The binder covers a surface of the CST complex subunit TEN1 made up of a long helix, the neighbouring strands and nearby loops. It is a 64-residue minibinder that meets this surface mainly through its first two helices and the loop after them.

Target sequence: MLPSAGVYYFPWEINSSVPEGQTLRTFGRLCCYDLARSEAILTTQHNSAQYQVCVDTEFVEPFQALVGSSYMVLGEAEHREETSSPVVKARILSCVEGMNVALLEQAIQEQRKYFKERQEQRESSTS

Starting binder: SNSRARRALRRYLKALLRLMKSVKNPKQGEKILMFLFPEEDFDDEEDKKFIKAFKKLIKKAQKQ

Backbone model:
């Protein structure tokens, strides 16, 4: 019984190396939404560069798009032939008002450190 | 080691608390908690006790 809640990816980590169908969690600021195509674009700035995550909204419609607001996403990565980065097929797409992105990044980094330490501990005790 | 993992958990919970305090509205904080803190990902029994205590603290603060 090992259903995963998804792997946290920073937007700048979502690229061609993400496994097809990978359940992941990410975030960004809603830049635009195309209702007819069920597509939303989330943007994030990191180290003076802007990153975009394309989100398929089909499974979360009706979707009330608040352009400029921060969103949290849970979904599965789907690679498409026309782009080098996968689309995230959202199962959850939630607006969080006033979310402090710097503190969010910090929390995710600490969570990764925790799971890394637990994984290393498990590997030591099974060998 | 186990002590390293426990320190990392503590730092994570502190970071999460800071993030939740930065949100003005308890309902928004609950969204963040559900998104970043799925219980099924934590399977160490001692960590579960620590997490349970943390959740009680948050619940108590939300009643204030």
């Amino acid at each position: 019984m090992l259903p995963s809640a998804g792997v946290y990816y920073f937007p700048w980590e979502i690229n061609s190396s993400v496994p097809e169908g990978q359940t992941l969690r990410t975030f960004g600021r809603l830049c635009c939404y195309d209702l007819a195509r069920s597509e939303a674009i989330l943007t994030t700035q990191h180290n003076s560069a802007q990153y975009q995550v394309c989100v398929d909204t089909e499974f979360v419609e009706p979707f009330q798009a608040l352009v400029g607001s921060s969103y949290m996403v849970l979904g599965e990565a789907e690679h498409r032939e026309e782009t080098s980065s996968p689309v995230v097929k959202a199962r959850i797409l939630s607006c969080v008002e006033g979310m402090n992105v710097a503190l969010l990044e910090q929390a995710i980094q600490e969570q990764r450190k925790y799971f890394k330490e637990r994984q290393e501990q498990r590997e030591s005790s099974t060998s | 080691s186990n002590s390293r993992a426990r320190r990392a958990l503590r730092r994570y919970l502190k970071a999460l608390l800071r993030l939740m305090k930065s949100v003005k509205n308890p309902k928004q904080g609950e969204k963040i908690l559900m998104f970043l803190f799925p219980e099924e990902d934590f399977d160490d029994e001692e960590d579960k006790k620590f997490i349970k205590a943390f959740k009680k603290l948050i619940k108590k603060a939300q009643k204030q």

All structures and binding changes here are computed predictions, not observations. Each candidate makes one or two swaps in the parent, the best binder so far, and is compared with it.

Leu36Met changes a helix 2 leucine that rests against target Tyr8, Leu104 and Ile108. The candidate is expected to be a stronger binder and becomes the parent. Methionine keeps the backbone hydrogen bond to target Gln111 and reaches Ala107, so its longer, flexible chain probably fits this hydrophobic patch better.

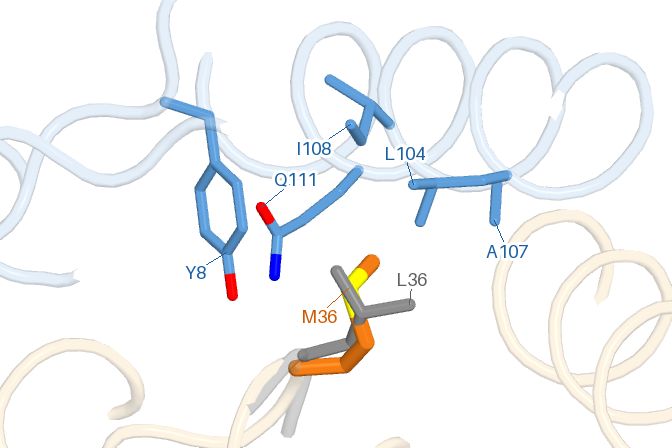
Leu36Met beside target Tyr8, Leu104, Ala107, Ile108 and Gln111, with the old side chain gray, the new one orange and target residues blue. These views use one predicted model apiece and draw its polar contacts as dashes; the text follows the consensus of the predictions, so the two can differ.

Leu16Met replaces a helix 1 leucine that only grazes target Ala107. A stronger binder is expected, and the swap is carried forward. Met16 settles against that alanine, and the closer packing seems to outweigh a lost backbone hydrogen bond from binder Phe35 to target Arg25.

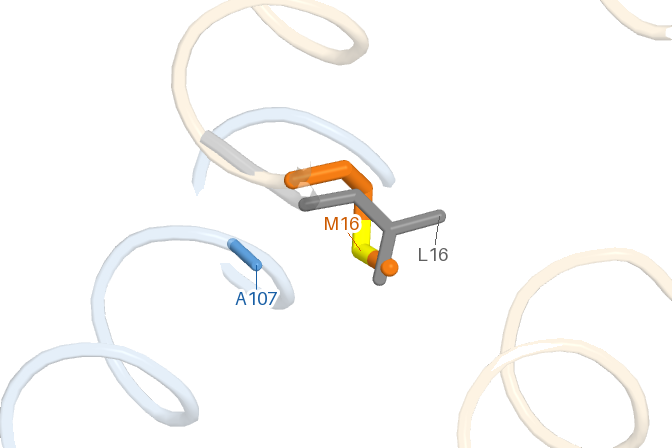
Leu16Met beside target Ala107.

Leu19Ala alters a helix 1 residue lying on target Leu103 and Leu104. This candidate is expected to be a much weaker binder. Alanine reaches only Leu103, while binder Ile32 and Phe35 lose target Met99 and Leu74, respectively. Bulk here probably supports the packing of both helices.

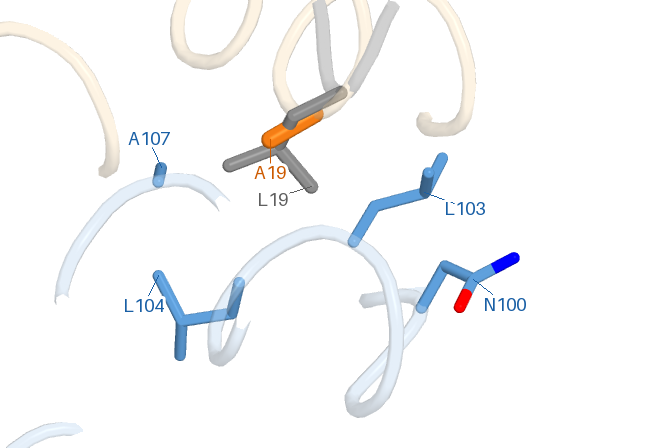
Leu19Ala with target Asn100, Leu103, Leu104 and Ala107.

Leu9Arg+Tyr12Leu changes two helix 1 residues: Leu9 touches target Tyr114, and Tyr12 lies across target Ala107, Glu110 and Gln111, hydrogen bonding to the last. The pair is expected to give a weaker binder. Arg9 still meets Tyr114, but Leu12 loses Ala107 and the hydrogen bond. Either swap could be responsible.

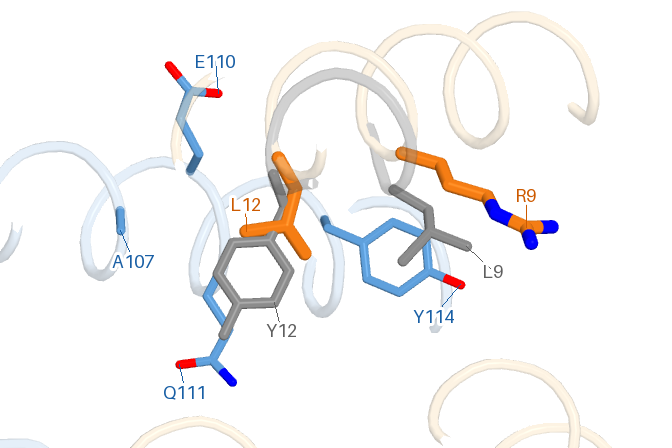
Leu9Arg+Tyr12Leu with target Ala107, Glu110, Gln111 and Tyr114.

Asn2Trp replaces a hydrogen bond partner of target Arg118 at the start of helix 1. Predicted binding is about the same, so the parent stays. Tryptophan finds no lasting contact, which suggests that this bond contributes little.

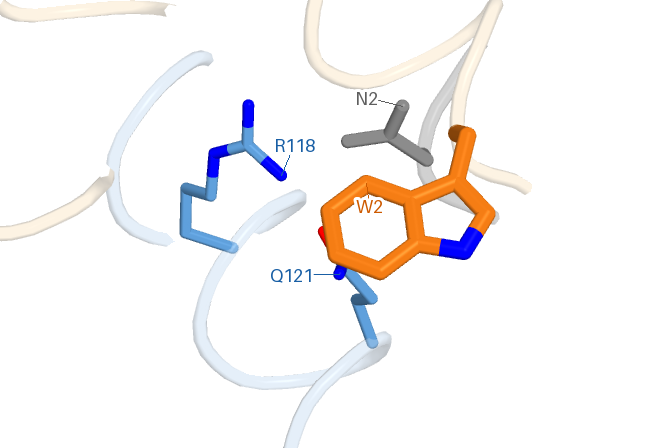
Asn2Trp near target Arg118 and Gln121.

In Arg4Ala+Asp41Phe, the original helix 1 arginine forms a salt bridge with target Glu117, and the loop aspartate touches target Phe115. The candidate is expected to bind about as well as the parent. The bridge disappears and Phe41 adds target Gly6; the effects may be small or may cancel.

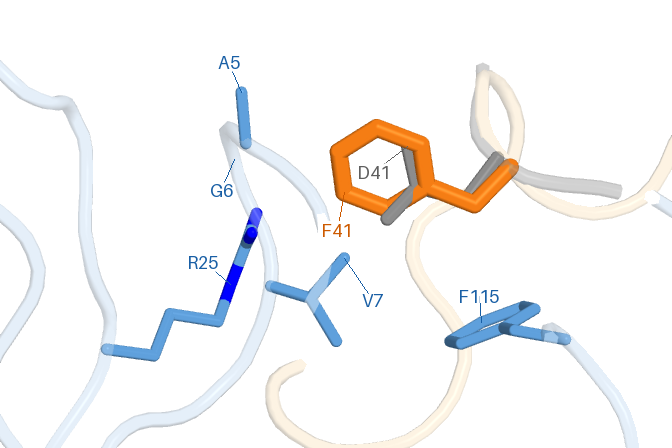
Asp41Phe with target Ala5, Gly6, Arg25 and Phe115.

Met36Ser revisits helix 2, where the parent's methionine contacts target Tyr8, Leu104, Ala107 and Ile108. A much weaker binder is expected. Serine scarcely reaches the target, and the backbone hydrogen bond to Gln111 is gone. A small polar side chain likely leaves the hydrophobic patch unfilled.

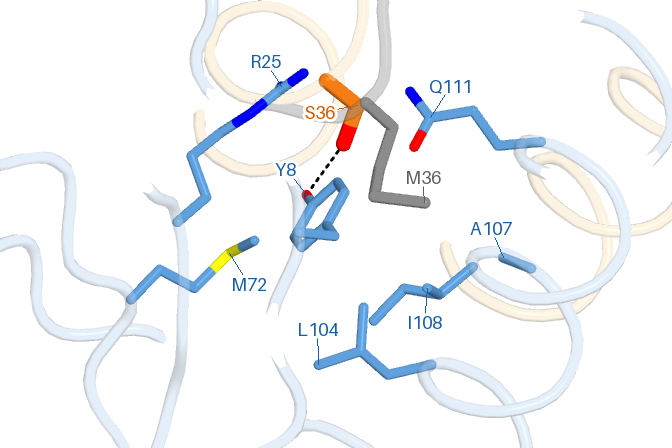
Met36Ser with target Tyr8, Leu104, Ala107, Ile108 and Gln111.

Ala5Leu changes a helix 1 alanine seated against target Glu117 and Arg118. The result is expected to be a weaker binder. Leucine adds target Tyr114 and Gln121, yet binder Tyr12 and Met16 both leave target Ala107. The extra bulk may lever the helix away from its contacts farther along.

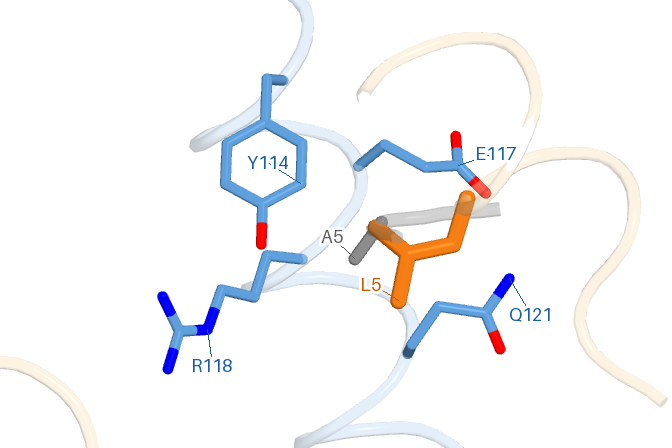
Ala5Leu with target Tyr114, Glu117, Arg118 and Gln121.

Arg18Ile swaps a helix 1 arginine that just brushes target Leu103. Expected binding is essentially unchanged. Isoleucine does rest on that leucine, but the contact is perhaps too peripheral to matter.

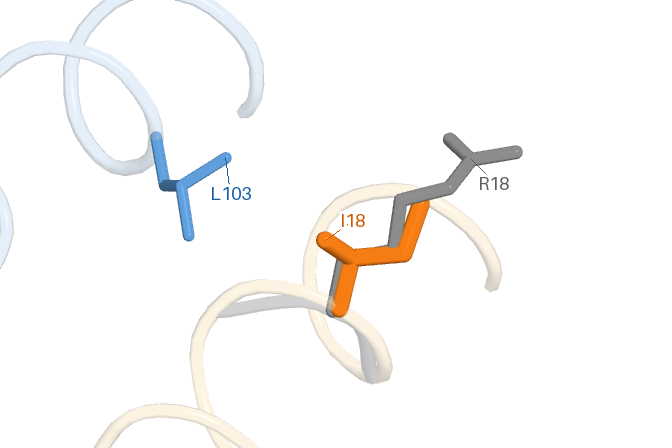
Arg18Ile beside target Leu103.

Met36Leu+Pro38Glu changes the methionine on the patch around target Ala107 and a loop proline touching target Ala5 and Arg25. This is expected to be a weaker binder. Glu38 gains a salt bridge to Arg25, but binder positions 12, 16 and 36 all lose Ala107. That fits the earlier preference for methionine, although replacing proline may also contribute.

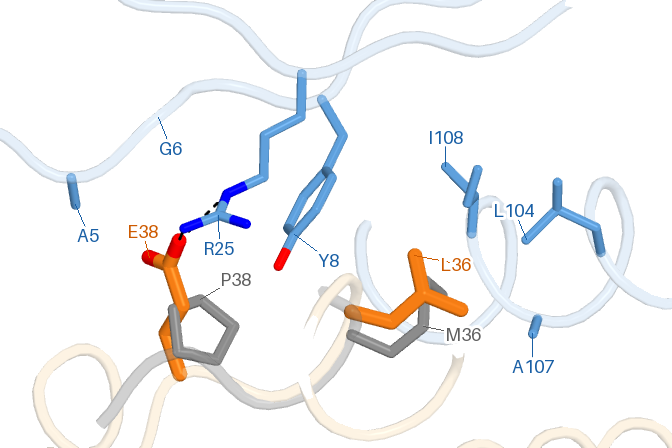
Met36Leu+Pro38Glu with target Ala5, Tyr8, Arg25, Leu104 and Ala107.

Leu19Met+Gln28Ile replaces the leucine on target Leu103 and Leu104 and a helix 2 glutamine that touches target Val96 and hydrogen bonds to the Glu97 backbone. The candidate is expected to be a comparable binder. Both new residues keep those hydrophobic partners, which may explain the tolerance, though the hydrogen bond goes and binder Met36 loses target Ile108.

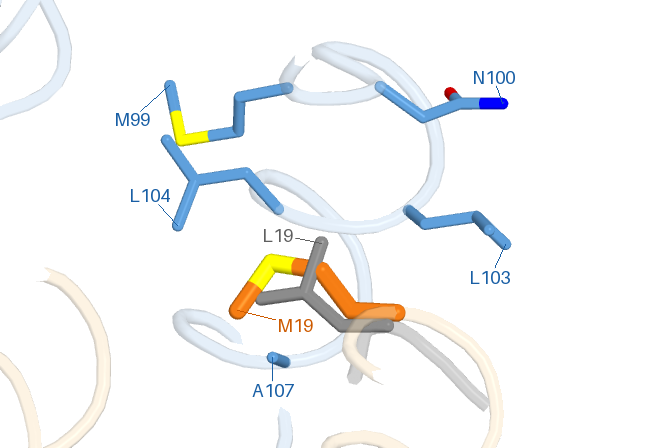
Leu19Met with target Met99, Leu103, Leu104 and Ala107.

Gln28Tyr changes only that glutamine beside target Val96 and Glu97. Neither a stronger nor a weaker binder is expected. Tyrosine spreads over target Cys95, Val96 and Glu97 without the hydrogen bond, suggesting a permissive position.

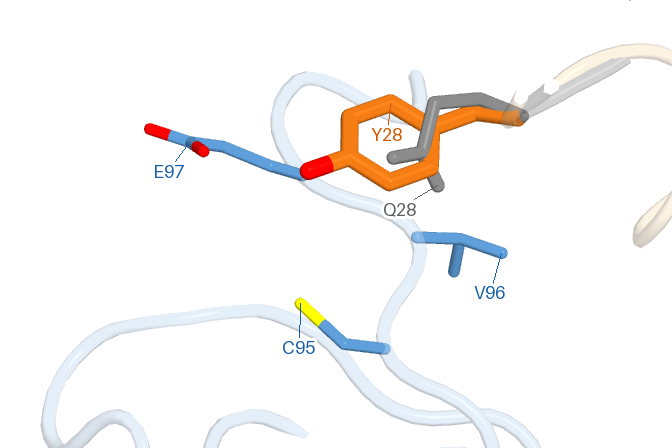
Gln28Tyr with target Cys95, Val96 and Glu97.

Ser22Asn alters a helix 1 serine in glancing contact with target Gly98, Asn100 and Leu103. Predicted binding stays level with the parent. Asparagine also only skims Gly98 and Leu103, so there is probably little to gain or lose.

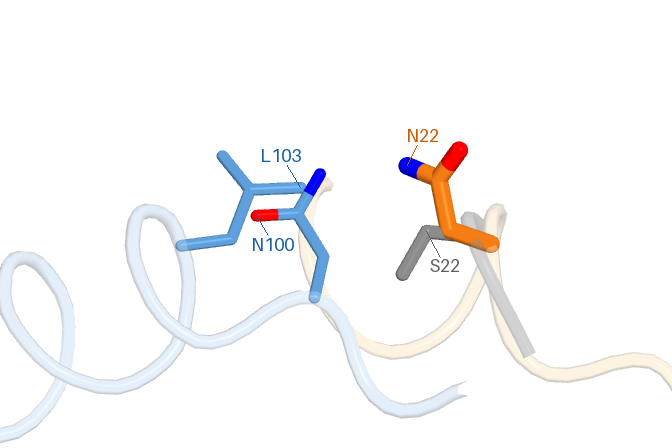
Ser22Asn near target Asn100 and Leu103.

Ser1His+Asp44Ser changes the first residue, which grazes target Gln121, and a loop aspartate salt-bridged to target Arg118. Together they are expected to make a weaker binder. His1 has no stable contact, Ser44 loses the bridge, and binder Asn2 and Ala5 also leave Arg118. The missing charge is the likelier cause, though it is not tested alone.

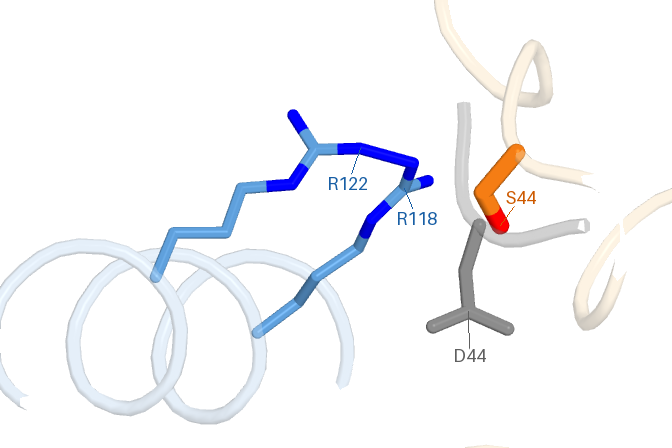
Asp44Ser with target Arg118 and Arg122.

Leu9Ala replaces the helix 1 leucine lying against target Tyr114. The expectation is a weaker binder. Alanine still touches the ring, but binder Ala5 loses target Glu117 and Arg118, and binder Asn2 switches to target Gln121. Leucine may hold this end of the helix in position.

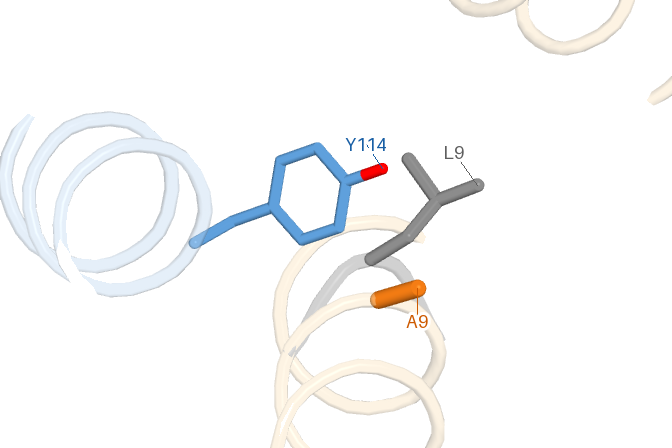
Leu9Ala beside target Tyr114.

Tyr12Lys+Met36Phe changes two residues that each touch target Ala107 and hydrogen bond to Gln111. This candidate is expected to be a weaker binder. Lys12 keeps its hydrogen bond, while Phe36 loses its own and reaches target Tyr8, Thr26, Phe27, Met72, Met99 and Leu104. Neither touches Ala107, a plausible cost that cannot be assigned to one swap.

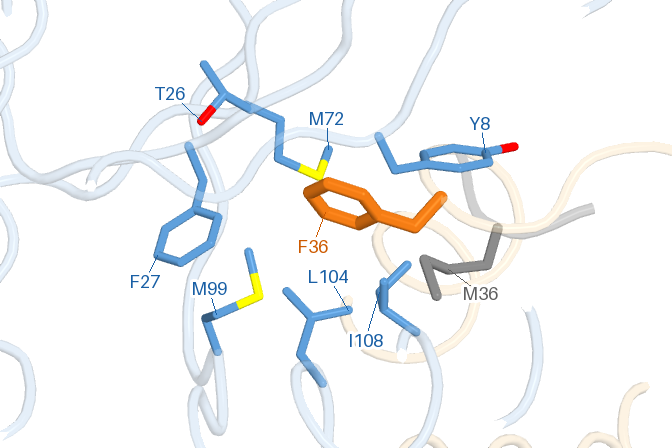
Met36Phe with target Tyr8, Thr26, Phe27, Met72, Met99 and Leu104.

Gln28Val+Phe35Met changes the glutamine by target Val96 and Glu97 and a helix 2 phenylalanine lying on target Arg25, Met72, Val73, Leu74 and Ile92. The candidate is expected to be a stronger binder and becomes the parent. Val28 keeps Val96. Met35 retains the four hydrophobic partners and makes backbone hydrogen bonds to target Tyr8 and Arg25, while binder Met36 gains Met72. A flexible chain may help the backbone settle, but neither swap is tested alone.

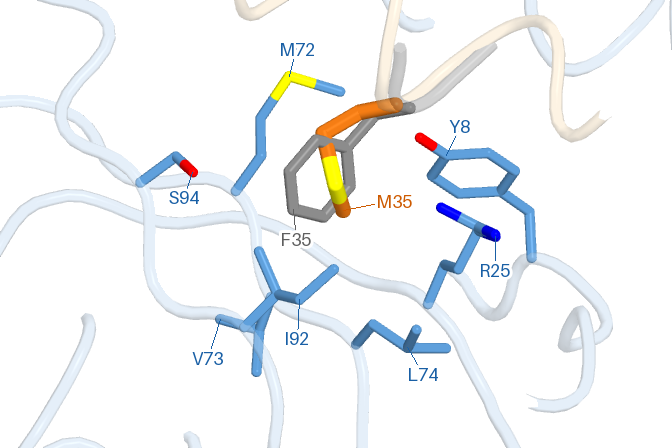
Phe35Met with target Tyr8, Arg25, Met72, Val73, Leu74 and Ile92.

The best design overall carries Leu16Met+Gln28Val+Phe35Met+Leu36Met. It is expected to be a much stronger binder than the starting design, and its interface is modelled with confidence.

Final binder: SNSRARRALRRYLKAMLRLMKSVKNPKVGEKILMMMFPEEDFDDEEDKKFIKAFKKLIKKAQKQ

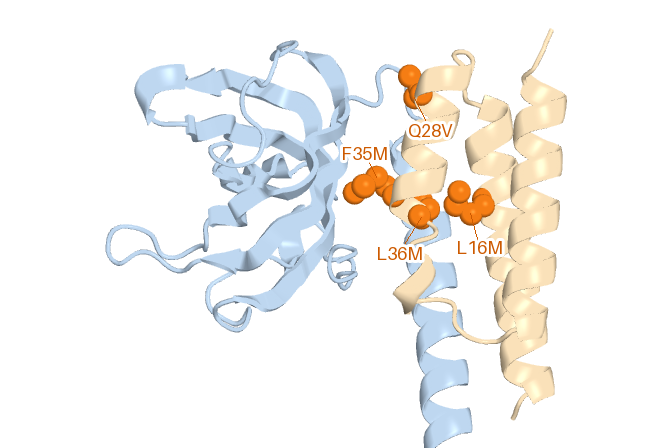
The final complex, with the target pale blue, the binder pale orange and side chains that differ from the start as orange spheres.

The predictions favor a binder that fills the hydrophobic surface around TEN1's Tyr8, Leu103, Leu104 and Ala107. Binder positions 19 and 36 matter most among those tried: 19 needs a large aliphatic side chain such as leucine or methionine, and 36 does best with methionine. Met16 adds packing on target Ala107, and Met35, introduced together with Val28, suits the target's strands.

Farther along the target helix, the predictions favor a small residue at binder position 5 and leucine at 9. Paired swaps also suggest keeping binder Tyr12 against target Gln111 and binder Asp44 against target Arg118. The swaps tried alone at binder positions 2, 18, 22 and 28 make little difference. The changes to avoid are shrinking binder positions 9, 19 or 36 and adding bulk that gains local contacts while pulling the binder off target Ala107.